# Mutating a minibinder against a bacterial Knr4/Smi1-like domain protein

Target, a bacterial Knr4/Smi1-like domain-containing protein: MNWREFKSLTESEWYDCDLYEGVCGYQIQPETRWNSGLTHNEIDSLQKKLGFSVPSMYRTFLSELNGFDQDCVDFQAETAPEIYGRICYQYPEDLENTKWLLEEIEQNRKYVNEALQLEGFPFDDIEGYIALYGHRALVVFKNKSLSPVISIVGTDVGVYGKSLEEYWKKELCVNSLG

Starting 64-residue minibinder: GREIRRILLWARENFHPPEARAYINRMFELLALGEIPKVKVLLQQFHDLFMPDEPFNVDDVPDD

Here is the predicted structure of the unmutated complex.
């Protein structure tokens, strides 16, 4: 239910959004929509490929929302916007395309553990990770009620959201829920 | 940050794999926040990972 409201709010925001010249990095194009979510069987198949069960909040998210239907763009001065690429991952299609982030996490596990500990999360019960958006990943614990999201590039690691809901509101809502 | 920004714009045009773009994207975010020491840490890591045959010392890059 909350994910359907989130879908509606974000798609409404994107419908006639502006692209800003000189903003470095990605921008979501006007009229972008979420892809349809996965069925129960598709999520079960994904869990087999992952090798772990997903958190309950992620299961409900993925049943409603599974990536964007358009690539993001990069818009520098003096040129038309250029295709930046897929920033919001979709599954199962992006399992291979997100392995680089999982490798980055394992190479920097010390900093991941420190970031989790700082925010009061366990780090010895981690079953795995799921890339969500750019360099953000869901931390998957044995406790499926936990759903913190980390931001990680090299040794720059932090908890970006204490739950999946908090994370997505932060990532995609500039000022809409504030 | 003018010289850092020029380097990042160059890197964006020349490095396209997603792992490289994650570094570049994060460095732009940190630069916008004024977090220059963090940008420099990541910039050194970026060069070490993606340009290992090119000598580079980020301490030679001006902060302003």

The target site combined nonpolar surfaces (Cys24, Trp100, Val153) with charged groups (Asp74, Glu104, Arg136, Asp156). The binder met it mainly through helix 2, flanked by helices 1 and 3. Every structure and binding outcome here was computed, with nothing measured.

All mutations were in the binder, and each mutant was compared with the parent, meaning the best design so far.

## p.Phe28Met

Phe28, in helix 2, rested against target Cys24. The predicted takeaway for p.Phe28Met was that binding improved, so it was kept. Methionine touched the same cysteine. Its flexible chain may have fitted more comfortably, but the contacts did not explain the gain.

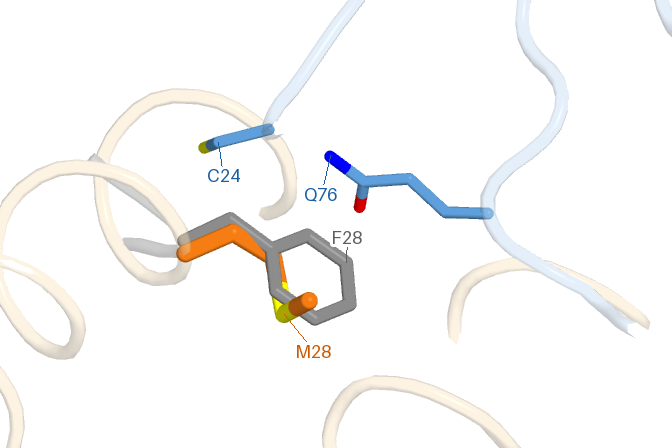
p.Phe28Met near target Cys24 and Gln76, with the old side chain gray, the new one orange and target residues blue. In every panel, a dashed line is a polar contact in that particular model; the text goes by what most predictions agree on, which may be fewer bonds.

## p.Arg21Gln/p.Lys38Glu

Arg21 in helix 2 formed a salt bridge with target Asp74, while Lys38 in helix 3 had no stable contact. The computed outcome was a steep decline, with no reliable bound structure. Glutamine cannot supply the charge that paired with Asp74, a plausible cause, although the charge reversal at 38 may have contributed.

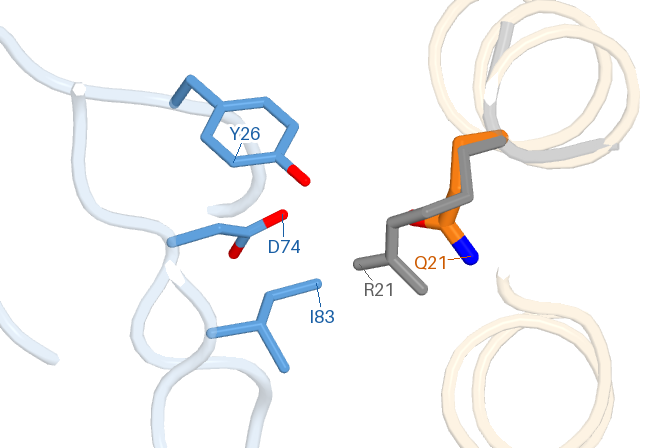
p.Arg21Gln beside target Tyr26, Asp74 and Ile83.

## p.Arg21Ser/p.Arg26Tyr

Arg21 paired with target Asp74, and Arg26, also in helix 2, lay against target Val153 and paired with Asp156. The modelled consequence for complex formation was a large loss. The binder could not be placed with confidence, probably because neither replacement offered these aspartates a positive charge.

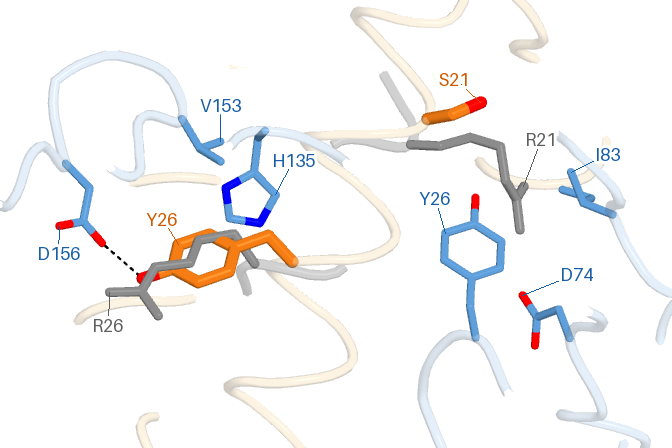
p.Arg21Ser/p.Arg26Tyr with target Tyr26, Asp74, Ile83, His135, Val153 and Asp156.

## p.Glu29Phe

Glu29 in helix 2 made a salt bridge with target Arg136. With phenylalanine there, predicted binding went down sharply, and no dependable pose emerged. This single mutation suggested that a bulky neutral ring was a poor substitute for a carboxylate facing arginine.

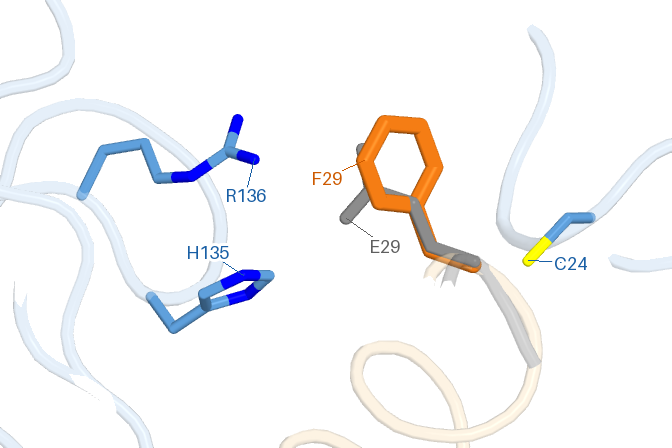
p.Glu29Phe overlaid on the parent's pose, near target Cys24, His135 and Arg136.

## p.Glu29Ala/p.Val41Ala

Glu29 paired with target Arg136, and Val41 in helix 3 only grazed target Thr155. The two alanines left the modelled hold far looser, with the binder's position uncertain. Since both large and small neutral residues at 29 had fared badly, lost charge was a likelier explanation than crowding, though p.Val41Ala was not tested alone.

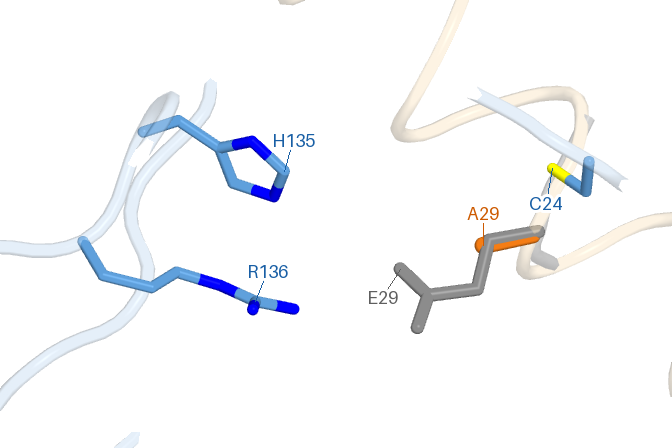
p.Glu29Ala overlaid on the parent's pose, beside target Cys24, His135 and Arg136.

## p.Arg26Thr/p.Gln45Asp

Arg26 contacted target Val153 and Asp156, while Gln45 in helix 3 hydrogen-bonded to the backbone and side chain of target Thr155. The predicted effect was much weaker binding, and no trustworthy complex was obtained. Removing a cation and adding an anion near Asp156 may have turned attraction into repulsion.

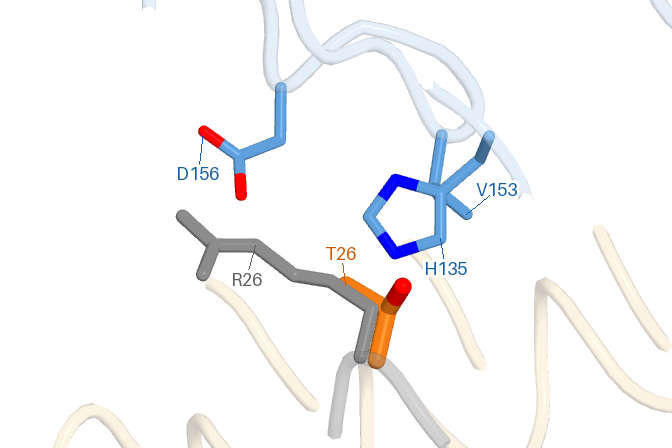
p.Arg26Thr near target His135, Val153 and Asp156.

## p.Asn25Asp/p.Arg26Ala

Asn25 in helix 2 brushed target Cys24, Gly25, Tyr26 and Asp74, and Arg26 reached Val153 and Asp156. The takeaway was that predicted binding deteriorated badly, leaving the pose unresolved. Alanine could not pair with Asp156, and the new aspartate may have repelled Asp74.

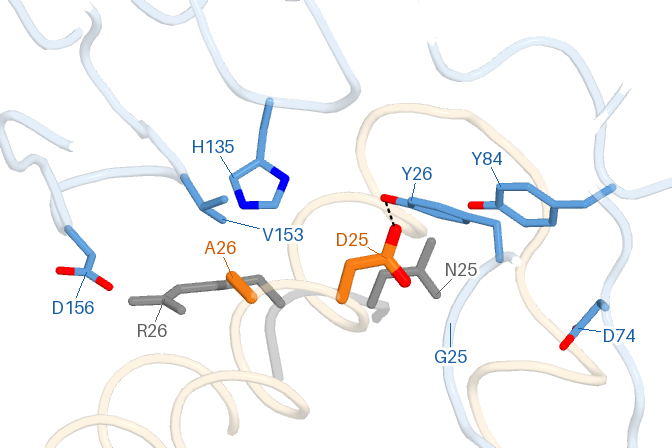
p.Asn25Asp/p.Arg26Ala with target Gly25, Tyr26, Asp74, Tyr84, His135, Val153 and Asp156.

## p.Leu42His

Leu42 in helix 3 sat against target Val153 and Asp156. Changing it to histidine produced a large computed decline and no convincing bound arrangement. A flat, polar ring probably could not reproduce leucine's hydrophobic fit against the valine.

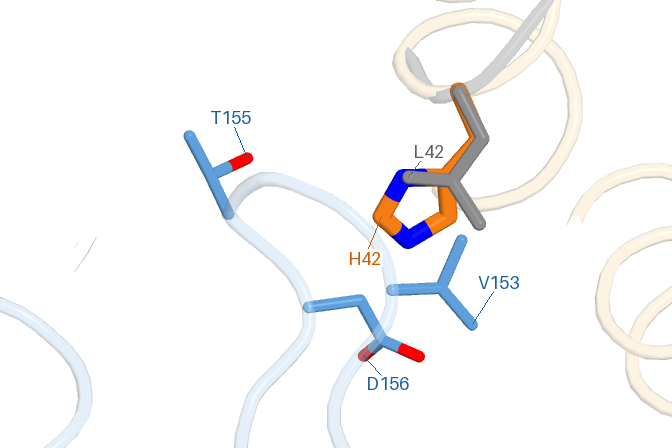
p.Leu42His overlaid on the parent's pose, beside target Val153, Thr155 and Asp156.

## p.Glu29Asp/p.Leu42Asn

Glu29 paired with target Arg136, and Leu42 covered target Val153 and Asp156. The predicted consequence was a heavy loss, with no settled pose. Aspartate kept the charge but shortened its reach, while asparagine put a polar group on a nonpolar contact. Either could have been responsible.

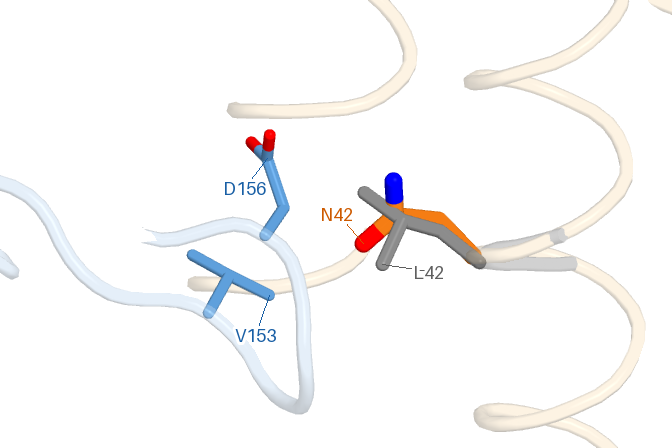
p.Leu42Asn overlaid on the parent's pose, near target Val153 and Asp156.

## p.Glu13Gly/p.Glu19Arg

Glu13 in helix 1 skimmed target Ala77 and Ala80, and Glu19 in helix 2 leaned on target Trp100. With both mutations, predicted binding went up, and this mutant became the parent.

Arg19 kept the tryptophan contact and added a salt bridge to target Glu104 and a hydrogen bond to Gln107. Gly13 made no lasting contact, while binder Asn25 gained a hydrogen bond to target Tyr84. Replacing an acid with a base near Glu104 was the most natural explanation, although neither mutation was isolated.

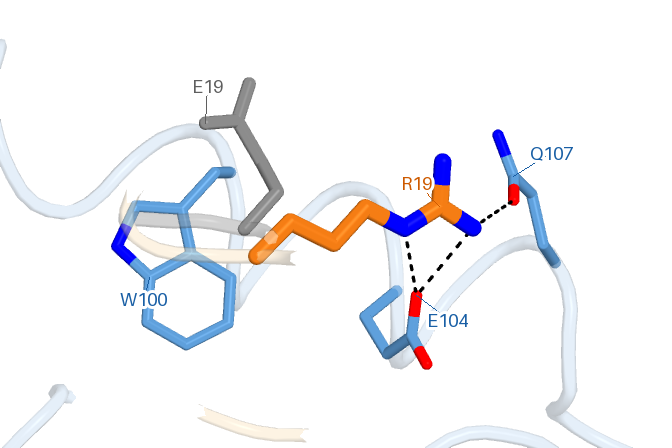
p.Glu19Arg with target Trp100, Glu104 and Gln107.

## p.Met28Phe/p.Met51Val

Met28 touched target Cys24, whereas Met51, in a loop, had no consistent target contact. The mutations left the modelled hold about as it was, so the parent stayed. Phe28 still met Cys24, and Val51 made no stable contact either. Methionine's earlier advantage may have depended on context, or been masked by the second mutation.

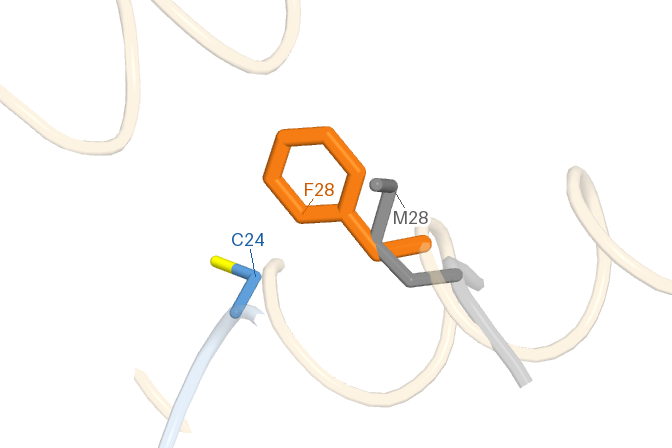
p.Met28Phe beside target Cys24.

## p.Ala22Ser/p.Tyr23Trp

In helix 2, Ala22 lay on target Trp100. Tyr23 nestled against target Glu104, Val153 and Gly154, hydrogen-bonding to Glu104 and the Gly154 backbone. Binding was expected to get much weaker with this pair.

Ser22 touched Trp100 and His135. Trp23 kept the packing and the Glu104 bond but lost the bond to Gly154. Binder Asn25 also lost its packing on target Tyr26, as did Leu42 on Val153. The larger ring may have displaced the binder, though serine's polarity beside Trp100 could also have hurt.

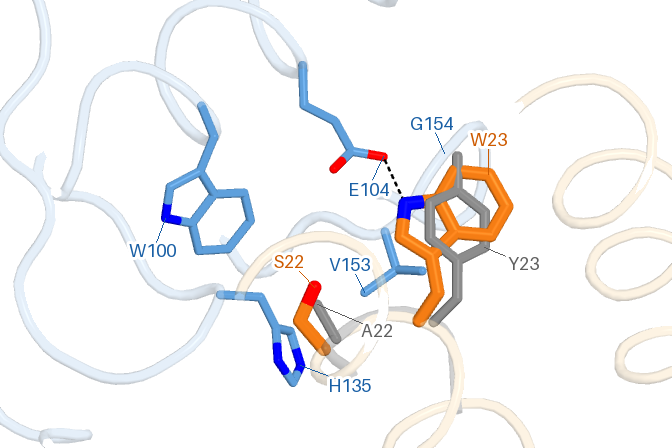
p.Ala22Ser/p.Tyr23Trp with target Trp100, Glu104, His135, Val153 and Gly154.

## p.Tyr23Phe/p.Leu42Asn

Tyr23 hydrogen-bonded to target Glu104 and Gly154, and both it and Leu42 touched Val153. Here the prediction was that binding deteriorated severely, without a credible pose. Phenylalanine lacks tyrosine's hydrogen-bonding hydroxyl, but Asn42 had already appeared in a poor mutant, so the blame could not be assigned.

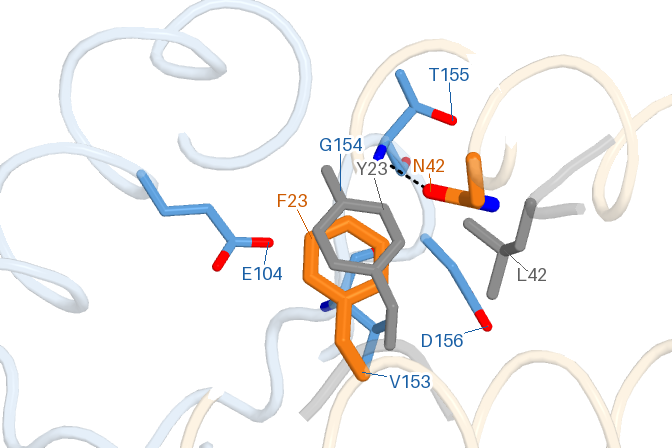
p.Tyr23Phe/p.Leu42Asn near target Glu104, Val153, Gly154, Thr155 and Asp156.

## p.Arg12Leu/p.Gly13Ala

Arg12 in helix 1 lay against target Asp74 and Gln76 and formed a salt bridge with the aspartate. Gly13 had no steady partner. The computed outcome was an improvement, and both mutations were carried forward.

Leu12 settled against target Cys24 and Gln76, and Ala13 lightly touched Gln76 and Ala80. Binder Arg21, which had been contacting target Tyr84 in this parent, left it and paired with Asp74. Binder Ala22 gained target His135, while Asn25 lost its packing on target Tyr26. Leucine plausibly added hydrophobic contact while Arg21 took over the salt bridge, and alanine may have steadied the helix better than glycine.

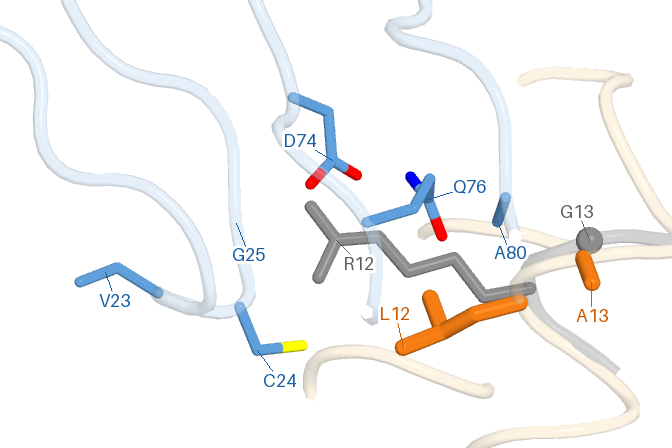
p.Arg12Leu/p.Gly13Ala with target Val23, Cys24, Gly25, Asp74, Gln76 and Ala80.

## p.Arg19Asn/p.Asn25Pro

Arg19 engaged target Trp100, Glu104 and Gln107, while Asn25 touched target Cys24 and hydrogen-bonded to Asp74. The modelled consequence was a major loss, and the binder had no well-defined placement. Asparagine lacks arginine's reach and charge, and proline probably disrupted helix 2.

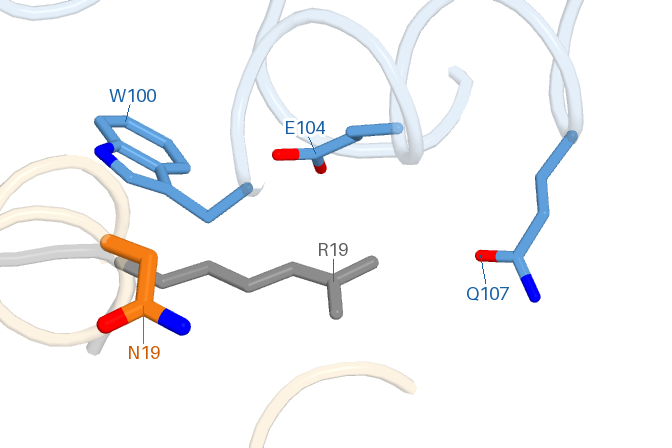
p.Arg19Asn near target Trp100, Glu104 and Gln107.

## p.Arg21Thr/p.Tyr23Pro

Arg21 paired with target Asp74 and rested on Ile83, while Tyr23 contacted target Glu104, Val153 and Gly154. With these mutations, predicted binding fell a long way, and no reliable complex was found. Both sets of side-chain interactions were presumably lost, and proline may have distorted the main binding helix.

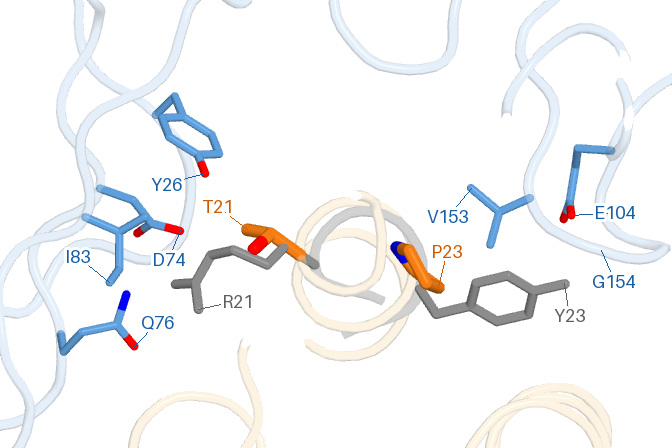
p.Arg21Thr/p.Tyr23Pro overlaid on the parent's pose, with target Tyr26, Asp74, Gln76, Ile83, Glu104, Val153 and Gly154.

## The resulting design and the target's preferences

The best design carried p.Arg12Leu/p.Glu13Ala/p.Glu19Arg/p.Phe28Met. It was predicted to bind far better than the start, with a confidently modelled interface.

Final sequence: GREIRRILLWALANFHPPRARAYINRMMELLALGEIPKVKVLLQQFHDLFMPDEPFNVDDVPDD

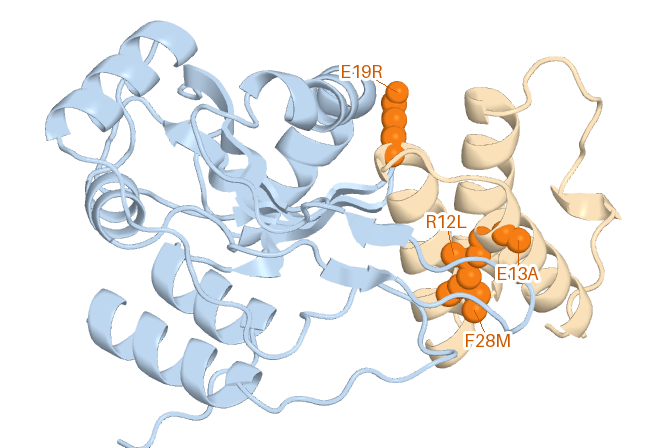
The final complex, with the target pale blue, the binder pale orange and side chains that differ from the start as orange spheres.

The predictions favored long, positive side chains at binder positions 19, 21 and 26, facing target Glu104, Asp74 and Asp156. They also favored tyrosine at 23, bonding to Glu104 and Gly154, and neutral amides at 25 and 45 for Asp74 and Thr155. Much of this evidence came from paired mutations, so individual contributions remained uncertain.

Nonpolar binder residues completed the modelled interface: Pro18 and Ala22 on target Trp100, Leu42 on Val153, and Leu12 and Met28 on Cys24, with phenylalanine also workable at 28. Binder Glu29 was worth keeping too, since every mutant that replaced it fared far worse, although its Arg136 salt bridge was not among the final contacts.

The predictions argued against removing the interface arginines of helix 2, adding acids near the target's aspartates, making position 42 polar, altering Tyr23, or putting proline in the middle of helix 2.